User: The target is a cytoplasmic protein from unclassified candidate division Zixibacteria, possibly just one domain of it.

Target sequence: MVVGICTIELHLPESSSLKSKRQILKRIKDRIRNRFNVSLAEVENNDLWQRTTLGVAAVANQGKFVNQVLSQVIEHLHKESGVVVLDYSMELW

Starting minibinder: SIDAVVDGLHRALPGQVANSSDDELRRMLAGMTEAARGYLLSLQRVALGEADDAEAARRFKVFKESERRAAQ

Predicted starting complex, target first:
């Protein structure tokens, strides 16, 4: 069994308040949870209401499959309207 | 504790660990740092509605600090 994590920095150009940021991110987080077998949370809150960092964890019997699911989350985010992926990193444990 | 993380894996990602023995899961988790296990547990607890994202953010900081010290 292998655990992997991905740390994803997002820009939310359409967010106009902390309330709108929470609404946008709730939708995005729910969609990821429904599509992928991962655990995730917002792990850094910036002073700006147009930025967040997501932490994502996956587990599988091979590192190849962990990389596949984490890469699929990134690809999904590139397709989501209302977010821009600024940067990400992946680690296998 | 490692037992808490094993329980969290079964509850948050049951399909991903269903065919693994608890011994296998404990061996995997024992190879991680305590900071890494704490961060993983926090993500599981958020997924289960048992913690908020602020708790995961606190554990993330501890984890990243631990990584930075190990890299020196």
């Amino acid at each position: 069994m292998v655990v992997g994590i991905c740390t994803i920095e997002l820009h939310l150009p359409e967010s106009s308040s902390l309330k709108s940021k929470r609404q946008i991110l709730k939708r995005i987080k729910d969609r990821i949870r429904n599509r992928f077998n991962v655990s995730l949370a917002e792990v850094e809150n910036n002073d700006l209401w147009q930025r967040t960092t997501l932490g994502v964890a996956a587990v599988a019997n091979q590192g190849k499959f962990v990389n596949q699911v984490l890469s699929q989350v990134i690809e999904h985010l590139h397709k989501e309207s209302g977010v821009v992926v600024l940067d990400y990193s992946m680690e296998l444990w | 504790s490692i037992d808490a993380v094993v329980d969290g894996l079964h509850r948050a990602l049951p399909g991903q660990v269903a065919n693994s023995s608890d011994d296998e899961l404990r061996r995997m988790l024992a190879g991680m740092t305590e900071a890494a296990r704490g961060y993983l547990l926090s993500l599981q607890r958020v997924a289960l509605g048992e913690a908020d994202d602020a708790e995961a953010a606190r554990r993330f900081k501890v984890f990243k600090e631990s990584e930075r010290r190990a890299a020196q």

Model: All structures and mutation effects here are inferred from computational predictions of the interface, not measured.

User: The first step is M32F/L40M. In the binder, Met32 rests against target Trp93 and Leu40 against target Val3. What happens?

Model: The result is a large predicted loss, so the starting design remains the parent sequence. Phe32 still meets Trp93, and Met40 touches both Val3 and Trp93, but binder Leu43 and Phe63 lose contact with target Gly55 and Ile5, respectively. The new shapes may disturb neighboring packing, though neither mutation can be singled out.

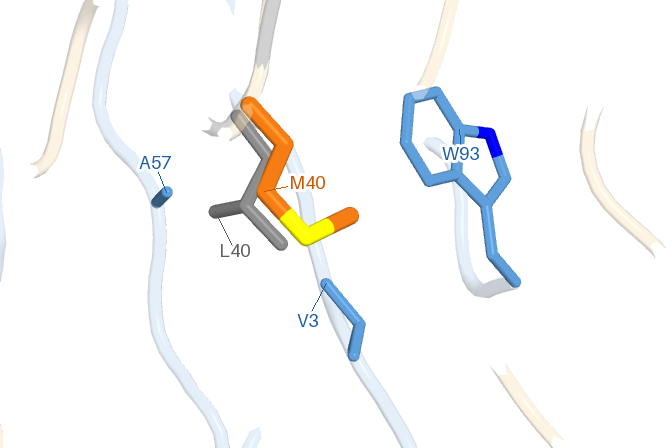
L40M near target Val3, Ala57 and Trp93, with the old side chain gray, the new one orange and target residues blue. Only one of the repeated predictions is pictured each time, with dashes for its possible hydrogen bonds; a bond that most other predictions lack is treated as absent in the text.

User: What about L9Y/F63W? Leu9 only grazes target Val59, while Phe63 sits against target Ile5 and Trp93.

Model: The prediction hardly moves, and the parent sequence stays. Tyr9 reaches Val3 and Val59 on the target, and Trp63 adds Glu91, but binder Lys64 loses its salt bridge to Glu91. Extra aromatic surface may simply trade one interaction for another.

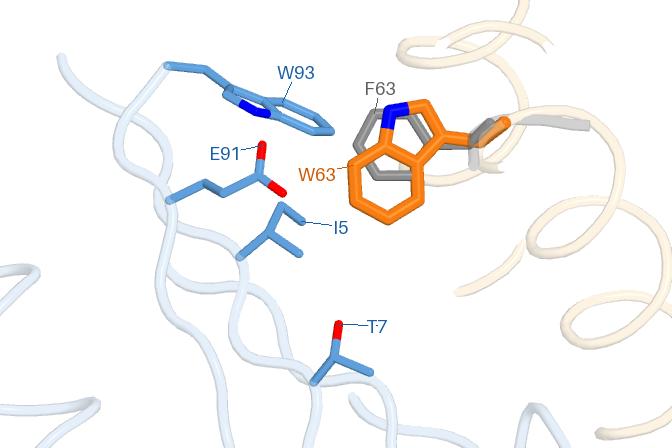
F63W beside target Ile5, Thr7, Glu91 and Trp93.

User: Next is A57N/F60T. Ala57 touches target Val43, and Phe60 covers target Thr7, Val43 and Glu44.

Model: This is expected to hurt and is dropped. Asn57 hydrogen-bonds to the target's Val43 backbone and Asn46, while Thr60 no longer reaches Thr7. Exposed hydrogen bonds compete with water, so they may not repay the loss of a broad nonpolar side chain.

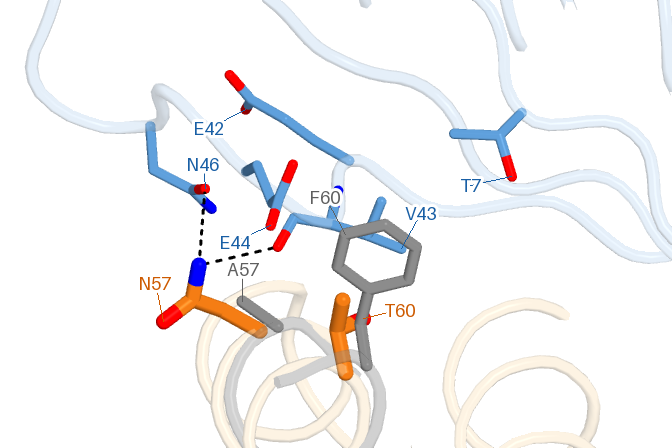
A57N/F60T with target Thr7, Val43, Glu44 and Asn46.

User: And Y39F/F63Y? Tyr39 lies against target Val43, and Phe63 against target Ile5 and Trp93.

Model: There is no appreciable predicted change, so neither is kept. Phe39 extends to Ile5 and Trp93, while Tyr63 gives up Ile5 and hydrogen-bonds to target Glu91 and Trp93. The two rings appear to redistribute their work across the same patch.

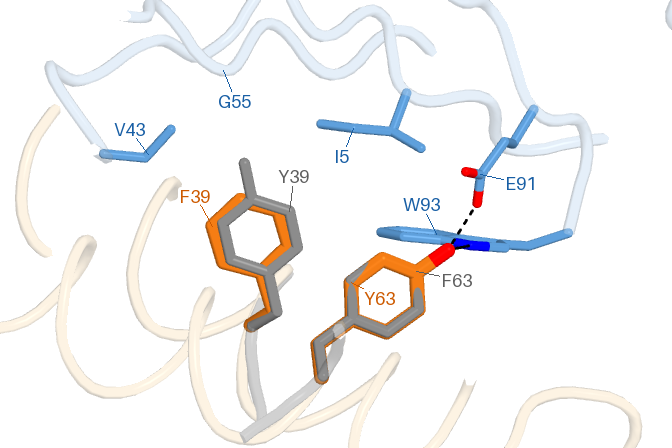
Y39F/F63Y with target Ile5, Val43, Glu91 and Trp93.

User: How does Y39F/L43H fare? Tyr39 touches target Val43, and Leu43, a helical turn away, sits on target Leu40, Ala41 and Gly55.

Model: A large predicted loss rules it out. Phe39 adds target Ile5, and His43 hydrogen-bonds to target Ser39 and the Gly55 backbone but leaves Ala41. Since Y39F was tolerated in the previous pairing, histidine is the likelier cause, perhaps because a rigid polar ring fits poorly against these strands.

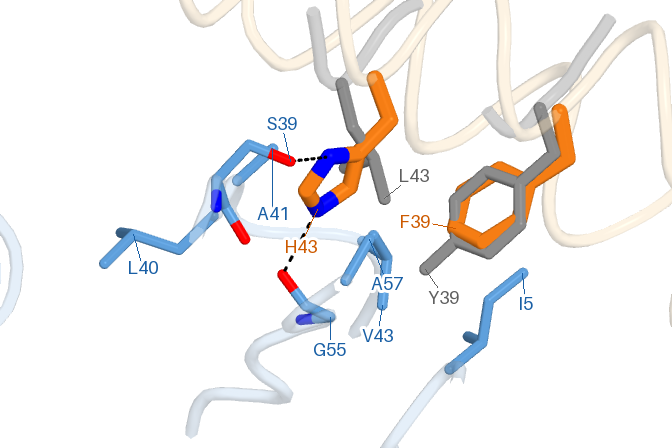
Y39F/L43H with target Ile5, Ser39, Ala41, Val43 and Gly55.

User: Consider V17W/F60L. Val17, in a binder loop, touches target Val59, and Phe60 spans target Thr7, Val43 and Glu44.

Model: It comes out about level in the prediction, leaving the parent sequence in place. Trp17 adds target Met1, and Leu60 holds Val43 and Glu44 without Thr7. The Thr7 contact therefore may be dispensable when position 60 stays hydrophobic, unless Trp17 is masking a cost.

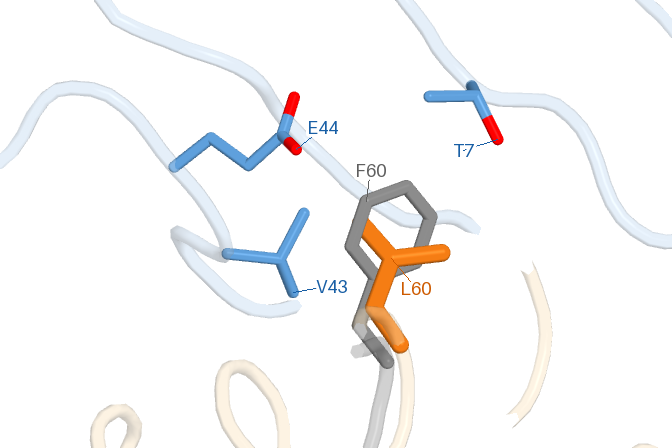
F60L beside target Thr7, Val43 and Glu44.

User: What does V46W/A57Y do? Val46 contacts target Ala41, and Ala57 contacts target Val43.

Model: It is expected to hurt badly and is set aside. Trp46 spreads onto target Lys29, Arg33 and Leu40, and Tyr57 reaches target Asn46. Between them, binder Asp53 loses its hold on target Ala41 and Glu42, including a backbone hydrogen bond. The big rings plausibly prop the binder away from this strand.

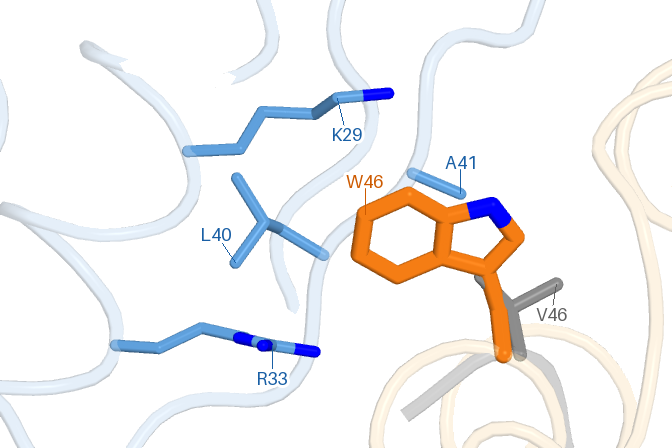
V46W with target Lys29, Arg33, Leu40 and Ala41.

User: Now A36K/F63Y. Both Ala36 and Phe63 touch target Trp93, and Phe63 also meets target Ile5.

Model: This gives a predicted gain and becomes the parent sequence. Lys36 lies against Trp93, and Tyr63 keeps Trp93 while hydrogen-bonding to target Glu91, which loses its bridge to binder Lys64. Binder Met32 and Tyr39 also extend their packing. Lysine's long chain and positive charge can suit a tryptophan ring, but although F63Y brought no gain with Y39F, the credit cannot go to Lys36 alone.

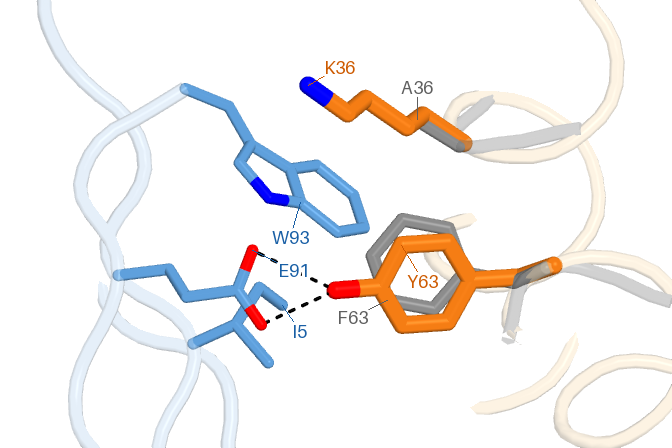
A36K/F63Y with target Ile5, Glu91 and Trp93.

User: What follows from D53E/E67Y? Asp53 forms a salt bridge with target Lys29, touches Ala41 and hydrogen-bonds to the backbone of Glu42, close to its negative charge. Glu67 sits near target Glu91, another like charge.

Model: The predicted loss is large, and the pair is discarded. Glu53 retains the aspartate's interactions, while Tyr67 finds no lasting partner. Removing a like-charge pairing would ordinarily seem favorable, so the contacts do not explain this result.

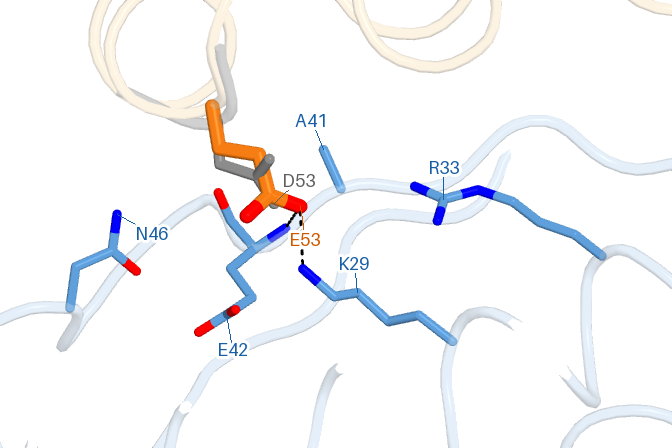
D53E with target Lys29, Ala41 and Glu42.

User: Then comes L9N/L40K. Leu9 brushes target Val59, and Leu40 rests on target Val3.

Model: This is expected to hurt severely, so the parent sequence is unchanged. The binder has no reliably predicted placement, and new contacts cannot be assigned. Burying a charge against Val3 would be costly, and asparagine could weaken the binder's first helix, but both explanations are conjecture.

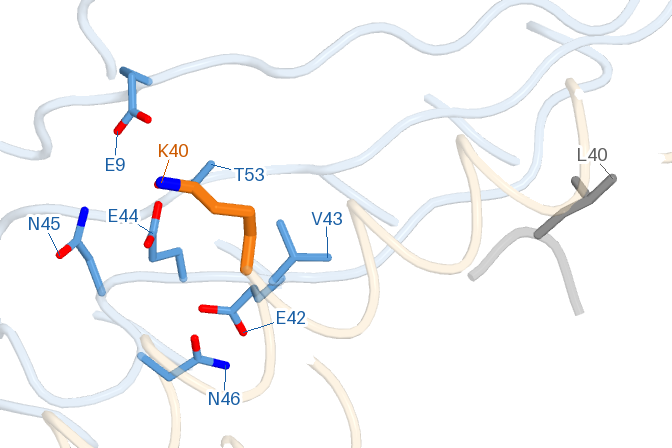
L40K laid onto the earlier design's pose, with target Glu42, Val43, Glu44 and Asn46 among the residues drawn.

User: How about S20T/Q44L? Ser20, in a loop, touches target Met1, and Gln44, in the third helix, just skims target Ser39.

Model: The pair is expected to help, and both mutations enter the parent sequence. Thr20 still touches Met1, and Leu44 remains marginal at Ser39, so the contacts offer little explanation. Threonine might steady the loop, or leucine might support its helix.

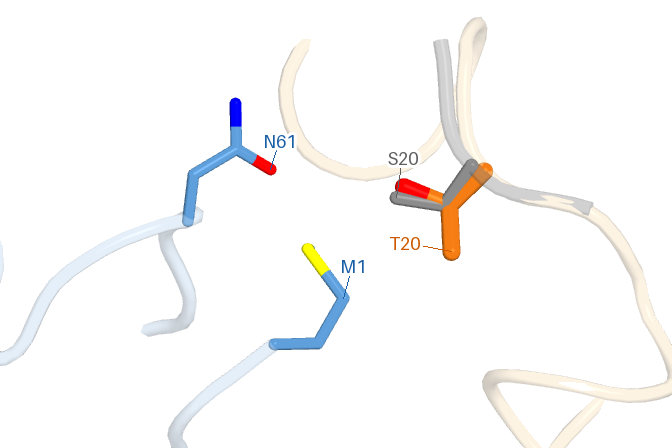
S20T beside target Met1 and Asn61.

User: Next, Y39I/L43M. Tyr39 now rests on target Val43 and Trp93, and Leu43 on target Ala41 and Gly55.

Model: That brings a predicted loss and is not carried forward. Ile39 keeps only Trp93. Met43 reaches target Leu40, Val56 and Ala57 but, like histidine earlier, leaves Ala41, as does binder Asp53. An aromatic ring at 39 and leucine's compact branching at 43 may fit this surface better.

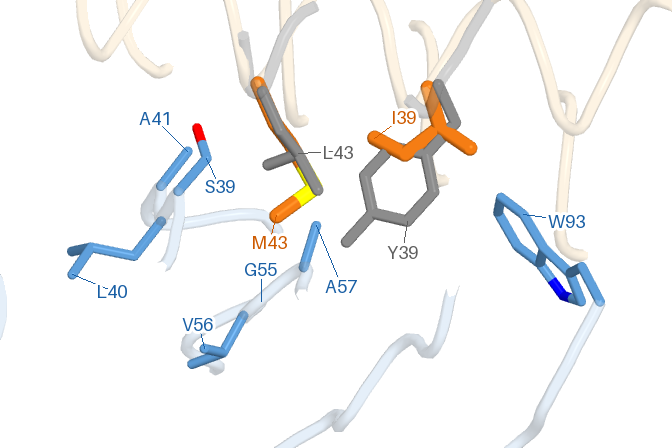
Y39I/L43M with target Leu40, Ala41, Gly55, Ala57 and Trp93.

User: And T20M/L40M? Thr20 touches target Met1, and Leu40 touches target Val3.

Model: It is expected to hurt, so the parent sequence holds. Met40 stays on Val3. Met20 stretches to target Val59, Ala60 and Asn61, while binder Leu13 and Val17 lose Val59, suggesting that it displaces them. L40M was also in an earlier losing pair, so either mutation could be responsible.

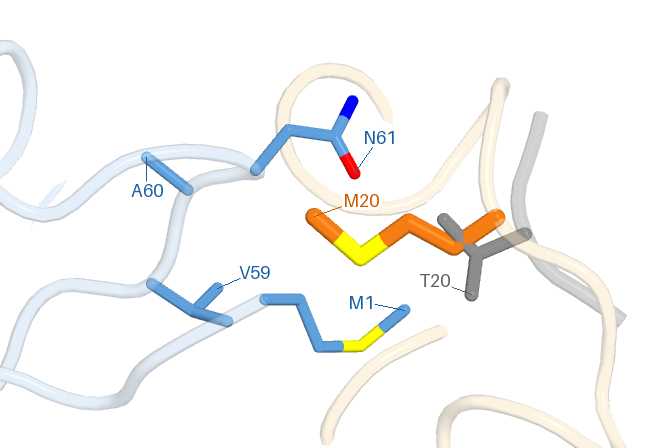
T20M with target Met1, Val59, Ala60 and Asn61.

User: What of M28W/F60H? Met28 lies along target Met1, Val2 and Val3, and Phe60 along target Thr7, Val43 and Glu44.

Model: A predicted loss, and neither is retained. Trp28 keeps its partners and hydrogen-bonds to the Met1 backbone, while binder Glu24 loses its own bond there. His60 loses Thr7, but so did the tolerated leucine. Polarity at 60 is a more consistent suspect, given the threonine result, although Trp28 may contribute.

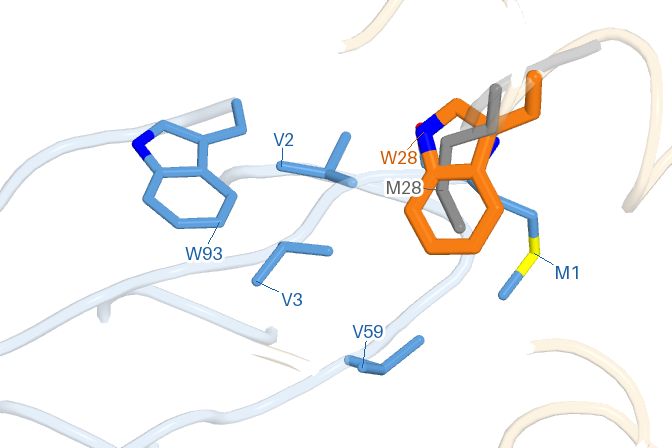
M28W with target Met1, Val2, Val3 and Val59.

User: Take L13A/L25M. Leu13 nestles against target Val38 and Val59, while Leu25 scarcely reaches target Met1.

Model: The predicted effect is negligible, and the step is not adopted. Ala13 has no steady contact, and binder Gln16 loses its hydrogen bonds to target Asn37 and the Val59 backbone. Binder Met25 and Leu9 now engage Met1. Either this compensates, or the loop contacts matter less than they appear to.

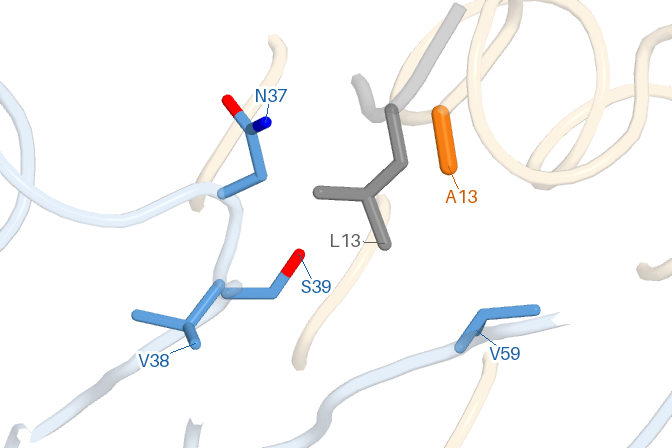
L13A near target Asn37, Val38, Ser39 and Val59.

User: What happens with L13F/D53S? Leu13 meets target Val38 and Val59, and Asp53 has its salt bridge to target Lys29 and its hydrogen bond to the Glu42 backbone.

Model: Again the prediction is essentially unchanged, as is the parent sequence. Phe13 adds target Asn37, Ser39 and Ala58. Ser53 loses both polar interactions and merely touches Glu42. Relief from Glu42's like charge, or the wider packing of Phe13, may offset that.

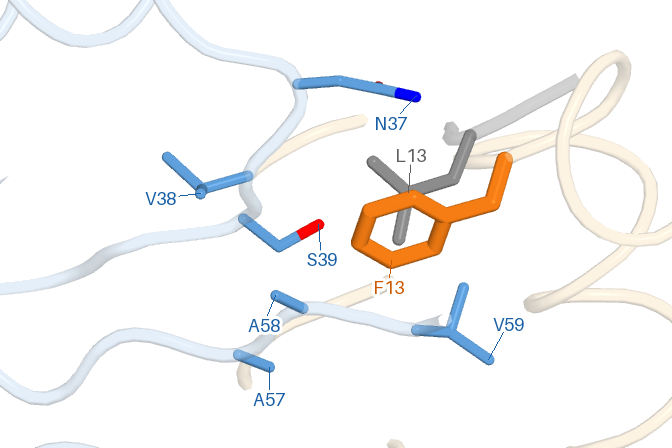
L13F with target Asn37, Val38, Ser39, Ala58 and Val59.

User: And L25I/L44I? Leu25 and Leu44 make only glancing contact with target Met1 and Ser39, respectively.

Model: These are expected to hurt and are left out. Ile25 settles against Met1, Ile44 stays peripheral, and binder Val17 shifts from target Val59 to Met1. Isoleucine branches close to the backbone and generally suits helices less than leucine, so the cost may lie within the binder.

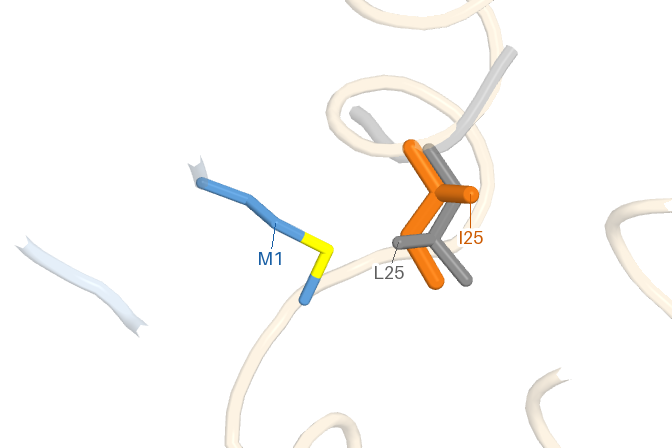
L25I beside target Met1.

User: What about D53N/A57S? Asp53 pairs with target Lys29 and contacts Ala41 and Glu42, while Ala57 touches target Val43.

Model: Neither gain nor loss is predicted, and the parent sequence stands. Asn53 gives up the salt bridge but hydrogen-bonds to Glu42 through both backbone and side chain. Ser57 bonds to the target's Val43 backbone and Asn46 while staying small. Together with the serine result at 53, this suggests that the Lys29 bridge is replaceable.

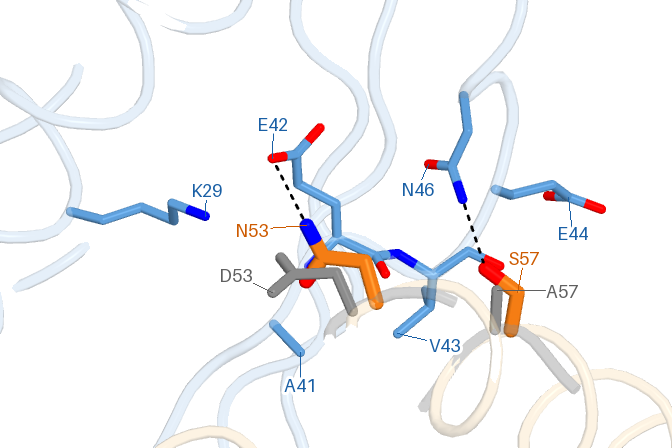
D53N/A57S with target Lys29, Glu42, Val43 and Asn46.

User: Which design is best overall, and what does this target want from a binder?

Model: The best carries S20T/A36K/Q44L/F63Y, a large predicted gain over the start, with a confidently modelled interface.

Final sequence: SIDAVVDGLHRALPGQVANTSDDELRRMLAGMTEAKRGYLLSLLRVALGEADDAEAARRFKVYKESERRAAQ

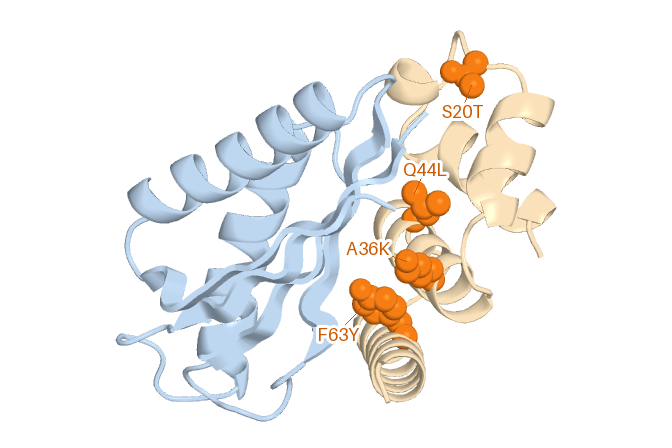
The final complex, with the target pale blue, the binder pale orange and side chains that differ from the start as orange spheres.

The predictions favor close, mostly hydrophobic coverage of the target's strands, though paired mutations leave individual preferences tentative. At the center, they favor binder Leu40 on target Val3, Leu43 on target Ala41 and Gly55, and an aromatic residue at 39 over target Val43. Target Trp93 is best served by binder Met32, Lys36 and Tyr63, with the tyrosine also hydrogen-bonding to target Glu91.

Along target Ala41 to Glu44, the predictions favor small side chains at binder positions 46 and 57, a hydrophobic one at 60, and a short polar one at 53, which need not be charged. At the other end, binder Thr20 and Met28 cover target Met1, while position 13 tolerates a range of sizes. Leucine is favored at binder position 44 despite its slight contact.

The substitutions to avoid, on these predictions, are methionine or polar residues at binder positions 40 and 43, polar residues at 60, bulky rings at 46 and 57 together, and the pairs D53E/E67Y and L25I/L44I. Added contacts and hydrogen bonds often accompany predicted losses here, so preserving the existing fit appears to matter more than reaching further.